# Mutating an antibody against a helical face of a DUF86 protein

A methionine lies among leucine and isoleucine side chains on the helices of a DUF86 domain-containing protein from Reyranella sp. This hydrophobic patch, bordered by charged and polar residues, is the site addressed here by an antibody Fv. All structures and outcomes come from computer prediction, and none has been checked by experiment.

Target sequence: MRRSRSIDLLQDILDFIDRIEAWSPNAAVRDSDVDEKTLYAVLHALQHIGEAISRLPKDVTDLAPEIPWARIRAMRNLIAHDYAGVDATIVWKTVRERLPELRISVMSMIDRLGQD

Starting Fv: VH: DVQLQESGPSLVKPSQTLSLTCSVTGDSITSLYWSWIRKFPGNRLEYMGYVRRSGFAFYNPSLKSRISITRDTSKNQYYLDLNSVTTEDTATYYCANIIRHYWGQGTLVTVSA VL: DIVLTQSPATLSVTPGNSVSLSCRASQSIYVGLHWYQQKSHESPRLLIKYASQRESGIPSRFRGRGRGTRFRLSINSVETEDFGMYFCQQNVGLPFTFGGGTKLEIK

Predicted starting complex, target first:
């Protein structure tokens, strides 16, 4: 039961990462060139990623200690409290630099949990 | 045990649509997202895309709007449609799950007049 | 697209000797690289996942190493059953990609 719920949360994280990549401009596009609608869709997806992470049990997040789980939770809190004031530059840096590594870690976690 | 089985035509004429089915047993396609991969003559592998439980799909941009990947959860099957094929689409087609690393046996599809 | 470049294209080896295969990525893929073996008329068989994790049932003579952009697969004391094609694959960036392969053949 706890394992199945954790796999569902991890799959939700992958879903939102992939949606962000589908919505995001080419990595070479300047941050200031991205329209506001796309930015808000990405912020929405990042908030959902953080929310799913906050629901993961510690023994699940311990499978991937290289991921800064606390920092990701803090990002979700910031977005939830100041949606309009979020710095777009930080958002696009997170998308380019953090989400690819998170995807690999989450895929590994799903694989590990499915083996048991 | 999880098993994937490709089925469909082995010969398709240029300009037609290539349609393949992957039948999955031992796991539900609603729990993980499922992929199509092809191997060209000369051993080059190409990731074509996947479909998820929700119906959301990703397609390799190299295939532009020619590709569609769909699923039918009631049959535990997912599908590949590749439109407007040419001889360059001749390949062995695999269904696969890259998270769990399951692969079907592959099916050779030849595109020729 | 993230390009994976495998070298060498072909390795000829006498059984009992050891070999090393290279895979280089055009940008960092962290540990998101996997190694497959494929013999003629067979599906790819996973050997190593996440750069260094041997899949269940894979002999210990197969070892993976690397992080970032440079990865190696080592086969100690090659056996006759090891001949065939070897591919690296990344699942870090969409579209996922494969290397061009290394053919391991009997000398």
């Amino acid at each position: 039961m706890r394992r199945s719920r954790s796999i569902d949360l991890l799959q939700d994280i992958l879903d939102f990462i992939d949606r962000i990549e589908a919505w995001s401009p080419n990595a070479a596009v300047r941050d200031s060139d991205v329209d506001e609608k796309t930015l808000y869709a990405v912020l929405h997806a990042l908030q959902h990623i953080g929310e799913a992470i906050s629901r993961l049990p510690k023994d699940v997040t311990d499978l991937a200690p290289e991921i800064p789980w606390a920092r990701i939770r803090a990002m979700r809190n910031l977005i939830a409290h100041d949606y309009a004031g979020v710095d777009a530059t930080i958002v696009w840096k997170t998308v380019r630099e953090r989400l690819p590594e998170l995807r690999i870690s989450v895929m590994s976690m799903i694989d590990r949990l499915g083996q048991d | 045990d999880v098993q994937l089985q490709e089925s469909g035509p082995s010969l398709v004429k240029p300009s037609q649509t290539l349609s393949l089915t992957c039948s999955v047993t031992g796991d539900s396609i609603t729990s993980l997202y499922w992929s199509w991969i092809r191997k060209f003559p000369g051993n080059r592998l190409e990731y074509m895309g996947y479909v998820r439980r929700s119906g959301f799909a990703f397609y390799n941009p190299s295939l532009k709007s020619r590709i569609s990947i769909t699923r039918d959860t009631s049959k535990n099957q997912y599908y590949l449609d590749l439109n407007s094929v040419t001889t360059e689409d001749t390949a062995t087609y695999y269904c696969a799950n890259i998270i769990r690393h399951y692969w079907g046996q592959g099916t050779l599809v030849t595109v020729s007049a | 697209d993230i390009v994976l470049t495998q070298s060498p294209a072909t390795l000829s080896v006498t059984p009992g000797n050891s070999v090393s295969l290279s895979c280089r990525a055009s940008q960092s893929i962290y540990v998101g690289l996997h190694w497959y073996q494929q013999k003629s008329h067979e599906s790819p068989r996973l050997l190593i996942k996440y750069a260094s994790q041997r899949e269940s049932g894979i002999p210990s003579r197969f070892r993976g190493r690397g992080r970032g952009t440079r990865f190696r697969l080592s086969i100690n004391s090659v056996e006759t059953e090891d001949f065939g094609m070897y591919f690296c694959q990344q699942n870090v960036g969409l579209p996922f990609t494969f290397g061009g392969g290394t053919k391991l053949e009997i000398k």

Heavy-chain residues carry the prefix H: and light-chain residues L:, numbered sequentially along each chain rather than by an antibody scheme. Target residues, such as that methionine, M107, have no prefix. Each trial is compared with the parent, the best design so far.

## 1. H:I99A and L:Y50G

With H:I99A in CDR-H3 and L:Y50G in CDR-L2, predicted affinity falls sharply. In the parent, H:I99 packs against M107 and I110, while L:Y50 lies on I104 and S108 and hydrogen-bonds to the S108 backbone. The variant has no reliable binding pose. Trimming both side chains probably removes too much packing surface, though their shares of the loss cannot be separated.

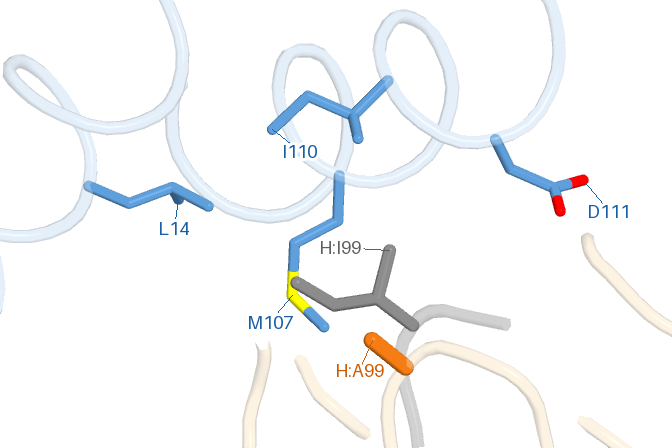
H:I99A near L14, M107, I110 and D111, with the old side chain in gray, the new one in orange and target residues in blue. Only one of the repeated predictions is pictured each time, with dashes for its possible hydrogen bonds; the text counts only contacts that most of the models share.

## 2. H:F56Y and L:G93S

Pairing H:F56Y in CDR-H2 with L:G93S in CDR-L3 improves the modelled interface. The ring at H:56 rests against R19 both before and after. L:G93 only grazes R103, whereas serine hydrogen-bonds to E21, a natural partner for a hydroxyl. That bond is a plausible source of the gain, but neither mutation is tested alone. Although L:Y30 loses its hydrogen bond to the E97 backbone, both mutations enter the parent.

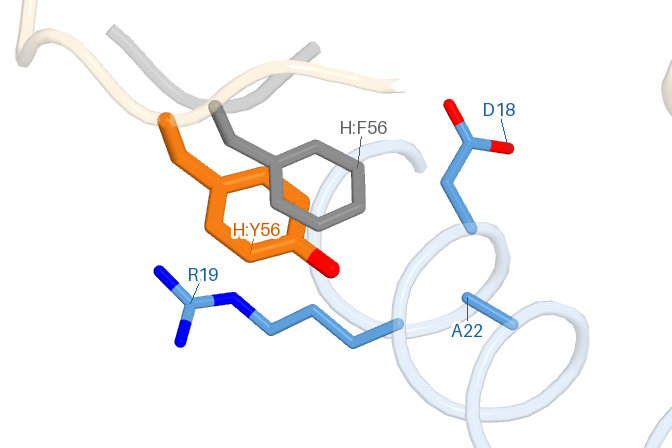
H:F56Y with target residues D18, R19 and A22.

## 3. L:Y50W

L:Y50W lowers predicted affinity. Tryptophan covers I104, M107 and S108 just as tyrosine does, but the hydrogen bond to the S108 backbone disappears. Elsewhere, L:Y30 gains contact with I104 and H:I99 loses I110. The larger ring reaches no new partner, which suggests that tyrosine's combination of ring and hydroxyl suits this spot better.

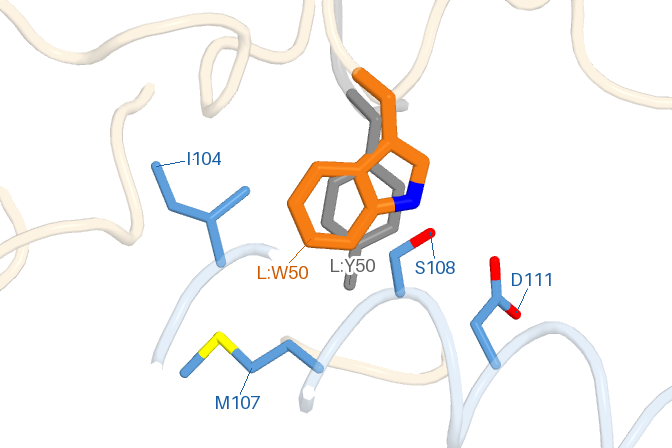
L:Y50W beside I104, M107, S108 and D111.

## 4. H:R52W and L:G32L

When H:R52W in CDR-H2 joins L:G32L in CDR-L1, the modelled interface deteriorates severely. The parent's H:R52 forms a salt bridge with D15, while also lying near the like charge of R19, and L:G32 just brushes I104. No dependable pose emerges for the variant. Lost charge pairing or added bulk at either position could be responsible, and the pair is dropped.

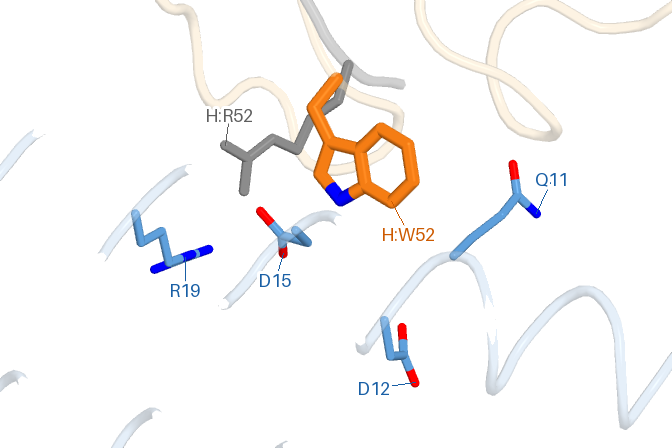
H:R52W, laid onto the parent's pose, with Q11, D12, D15 and R19.

## 5. H:I99V and L:Y50W

Predicted affinity under H:I99V and L:Y50W falls. The shorter valine keeps M107 but does not reach I110, and tryptophan again lacks the bond to the S108 backbone. L:Y50W alone already brings a decline and the loss of the I110 contact, so valine cannot be assigned the blame. It simply offers no rescue.

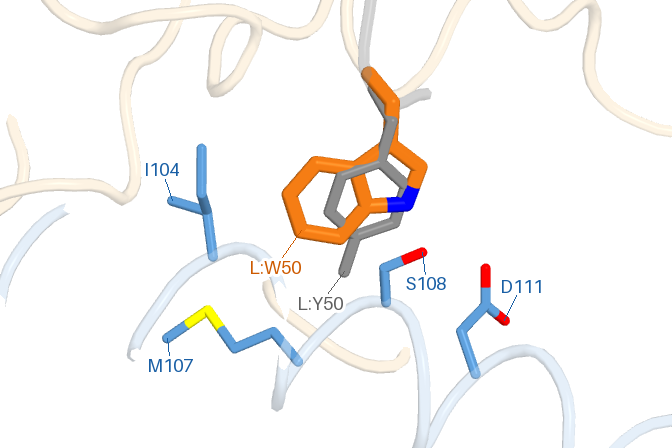
L:Y50W and the target's I104, M107, S108 and D111.

## 6. H:R52S

H:R52S leaves predicted affinity about level. Serine hardly reaches D15, so the salt bridge goes, but so does the close approach of a positive charge to R19. Meanwhile H:Y33 gains packing on L14, and H:R53 on D8 and Q11. These changes may offset one another, and the salt bridge appears dispensable in this parent. With no gain, arginine stays.

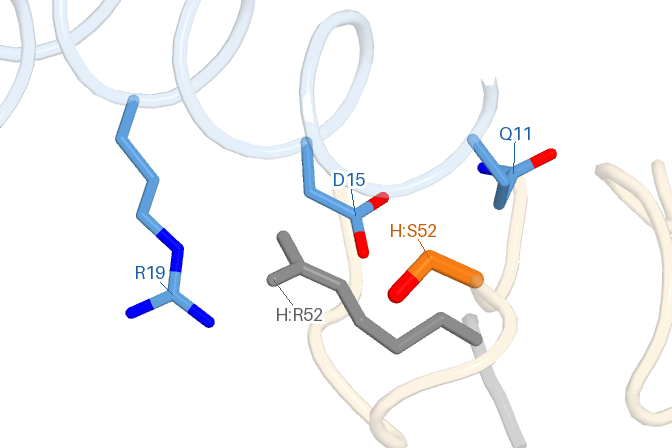
H:R52S near Q11, D15 and R19.

## 7. H:L32S and L:L94H

Combining H:L32S in CDR-H1 with L:L94H in CDR-L3 makes little difference to the modelled interface. At H:32, packing on Q11 and L14 gives way to backbone and side-chain hydrogen bonds with Q11. Histidine at L:94 keeps the backbone bond to E21 and packs there instead of on D18. Additional contacts appear, including a salt bridge from H:R100 to D111, yet the exchange brings no net benefit and is not kept.

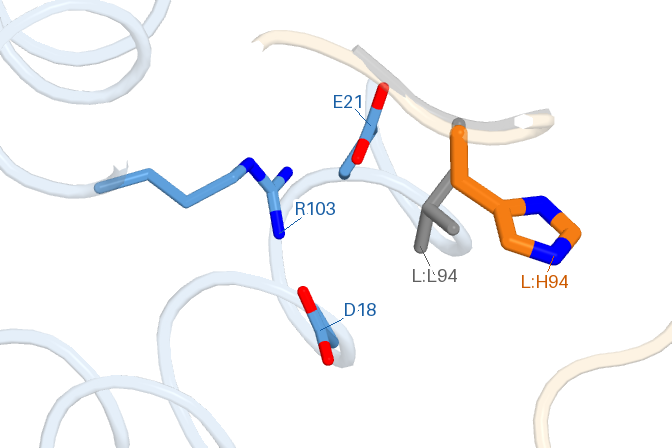
L:L94H alongside D18, E21 and R103.

## 8. H:Y33F and L:Y50V

The mutations H:Y33F in CDR-H1 and L:Y50V cause a steep fall in predicted affinity. H:Y33 normally packs on D18 and M107 and hydrogen-bonds to D18, linking the site's polar and hydrophobic parts. Phenylalanine lacks its hydroxyl, while valine removes both ring and hydroxyl from L:50. The variant's placement is uncertain, and either loss could account for the result.

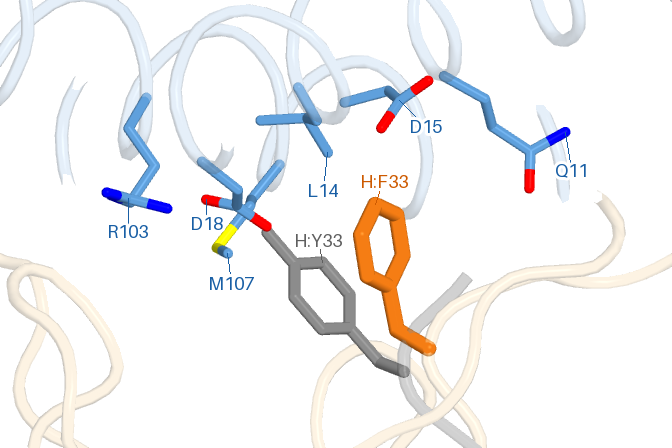
H:Y33F, superimposed on the parent's pose, with Q11, L14, D15, D18, R103 and M107.

## 9. L:G32W

With L:G32W alone, the modelled interface deteriorates drastically. Glycine makes only a glancing contact with I104, and the tryptophan variant yields no trustworthy pose. A position with little contact need not have spare room: a large side chain here probably crowds the target helix or neighbouring antibody loops. The leucine in trial 4 may have met the same problem.

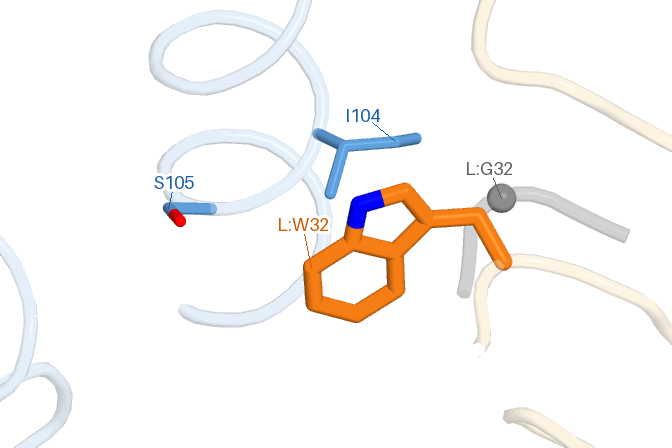
L:G32W next to I104 and S105.

## 10. H:H101N and L:F96V

Together, H:H101N in CDR-H3 and L:F96V in CDR-L3 send predicted affinity far below the parent's. Neither residue at H:101 touches the target consistently. L:F96 packs on M107, which valine fails to reach, and H:I99 also loses I110. New contacts from H:Y33 to L14 and from the L:N91 backbone to R103 do not compensate. Losing the aromatic ring is the more visible explanation, although H:101 could matter through loop shape.

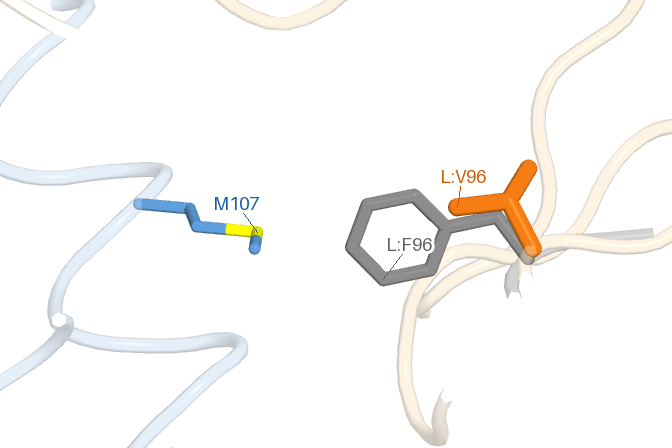
L:F96V with the target's M107.

## 11. L:I29V and L:N91I

Introducing L:I29V in CDR-L1 and L:N91I in CDR-L3 raises predicted affinity. L:29 goes from no stable contact to a light touch on I104. At L:91, asparagine packs only on M107, while isoleucine covers both I104 and M107. H:I98 also gains M107, and L:Y30 gains I104. Replacing a polar amide with a branched hydrocarbon plausibly suits this greasy patch, but the credit belongs to the pair, and both are carried forward.

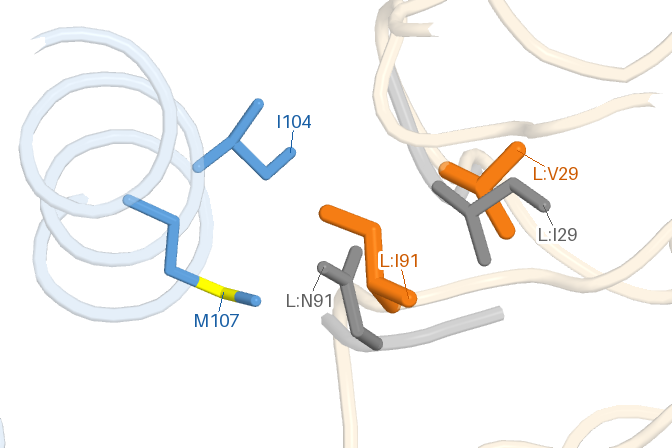
L:N91I and L:I29V near I104 and M107.

## 12. H:L32K

After H:L32K, predicted affinity is essentially unchanged. Lysine retains leucine's packing on L14, trades packing on Q11 for a backbone hydrogen bond, and forms salt bridges with D15 and D18. H:I99 and H:R100 also engage D111. The charges are complementary, but the cost of desolvating them and ordering a flexible side chain may cancel the benefit. Leucine remains in the parent.

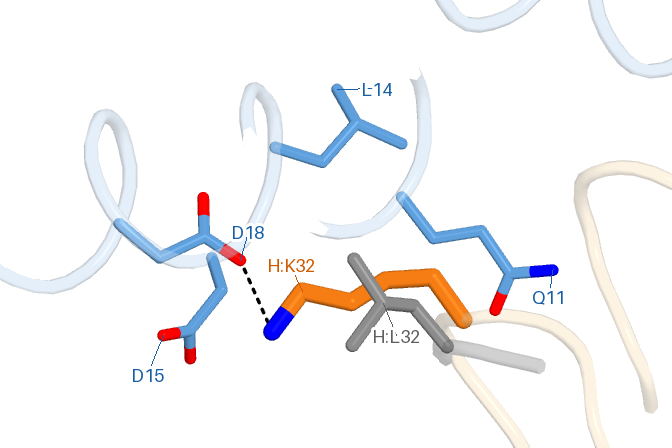
H:L32K among Q11, L14, D15 and D18.

## 13. H:L32G

H:L32G improves the modelled interface. Leucine's packing on Q11 and L14 is lost, and the backbones of both H:G32 and H:T30 now hydrogen-bond to Q11. H:I99 gains D111, while H:I98 loses M107. Serine and lysine also make the backbone bond from H:32 in variants that show no gain, so that bond alone is an insufficient explanation. Having no side chain may let the whole loop settle more comfortably against the helix. This variant becomes the parent.

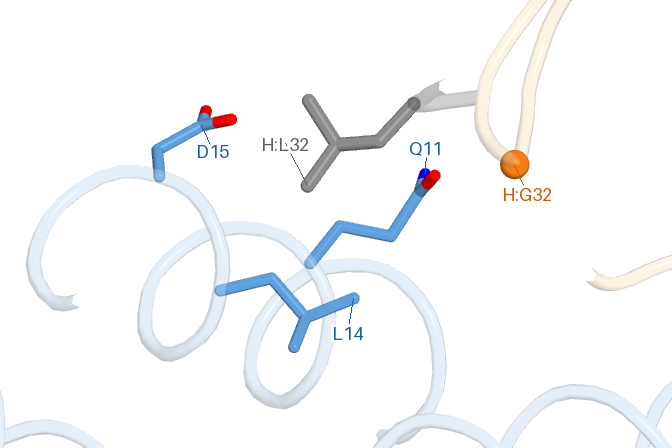
H:L32G with Q11, L14 and D15.

## 14. H:S54R

H:S54R in CDR-H2 holds predicted affinity roughly steady. Serine scarcely contacts D15, whereas arginine forms a salt bridge with D12. H:S31 gains a hydrogen bond to Q11 and H:R100 pairs with D111, but the backbone bonds from H:T30 and H:G32 to Q11 vanish, as does a bond from H:H101 to D111. The new interactions seem merely to replace old ones, and serine is retained.

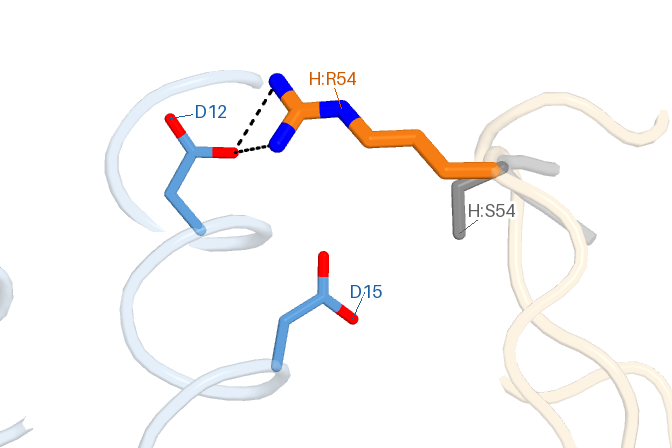
H:S54R near D12 and D15.

## 15. H:R52Y

With H:R52Y, the modelled interface deteriorates. Arginine bonds to the Q11 backbone and forms a salt bridge with D15. Tyrosine bonds to the backbones of Q11 and D12 and packs on Q11 and D15, but the salt bridge is gone and H:T30 loses its bond to Q11. Since serine is tolerated in an earlier parent, charge loss may not be the whole cause. A rigid ring may disturb the neighbouring CDR-H1, which would also fit the tryptophan variant.

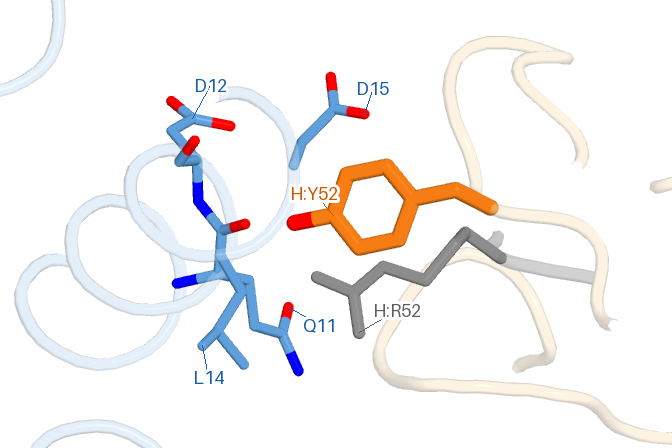
H:R52Y beside Q11, D12, L14 and D15.

## 16. H:R53H

H:R53H in CDR-H2 has no appreciable effect on predicted affinity. Neither arginine nor histidine maintains a contact with the target in this setting, so there is probably little to gain or lose. The parent stands.

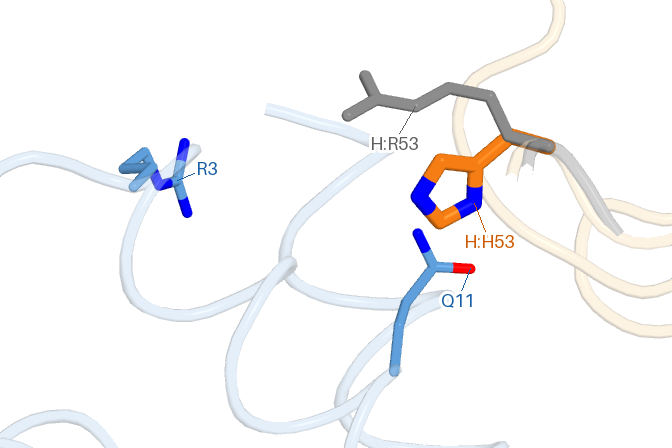
H:R53H with target residues R3 and Q11.

## What this target wants from a binder

The best design is the one from trial 13, carrying H:L32G, H:F56Y, L:I29V, L:N91I and L:G93S. Its modelled interface is confidently predicted and much improved over the start.

Final Fv: VH: DVQLQESGPSLVKPSQTLSLTCSVTGDSITSGYWSWIRKFPGNRLEYMGYVRRSGYAFYNPSLKSRISITRDTSKNQYYLDLNSVTTEDTATYYCANIIRHYWGQGTLVTVSA VL: DIVLTQSPATLSVTPGNSVSLSCRASQSVYVGLHWYQQKSHESPRLLIKYASQRESGIPSRFRGRGRGTRFRLSINSVETEDFGMYFCQQIVSLPFTFGGGTKLEIK

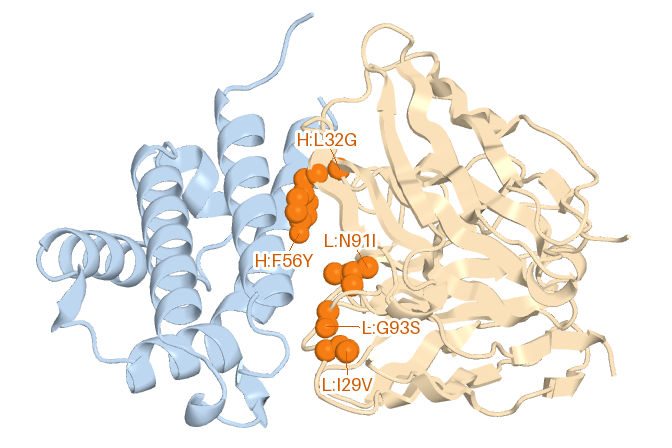
The whole final complex, with the target in pale blue, the binder in pale orange and side chains that differ from the start as orange spheres.

The predictions favor hydrophobic coverage of I104, M107 and I110, supplied by isoleucines at L:91 and H:99. Aromatic residues surround this patch. L:Y50 packs on I104 and bonds to the S108 backbone, H:Y33 connects L14 and M107 with D18 and R103, and L:F96 and L:Y30 rest on R103 and on P100, E101 and I104, respectively. Variants that trim H:99, L:50, H:33 or L:96 all fare poorly, though always with a second mutation present.

At the polar edge, the favored design has glycine at H:32, with the CDR-H1 backbone bonding to Q11, a serine hydroxyl at L:93 for E21, and tyrosine at H:56 against R19. H:R52 pairs with D15 and L:K49 with D111, but extra positive charges at H:32 or H:54 bring no predicted advantage.

The predictions argue against bulk at L:32, aromatic rings at H:52 and tryptophan at L:50. Overall, they favor a close hydrophobic fit around M107, with small residues where the loops approach the helices.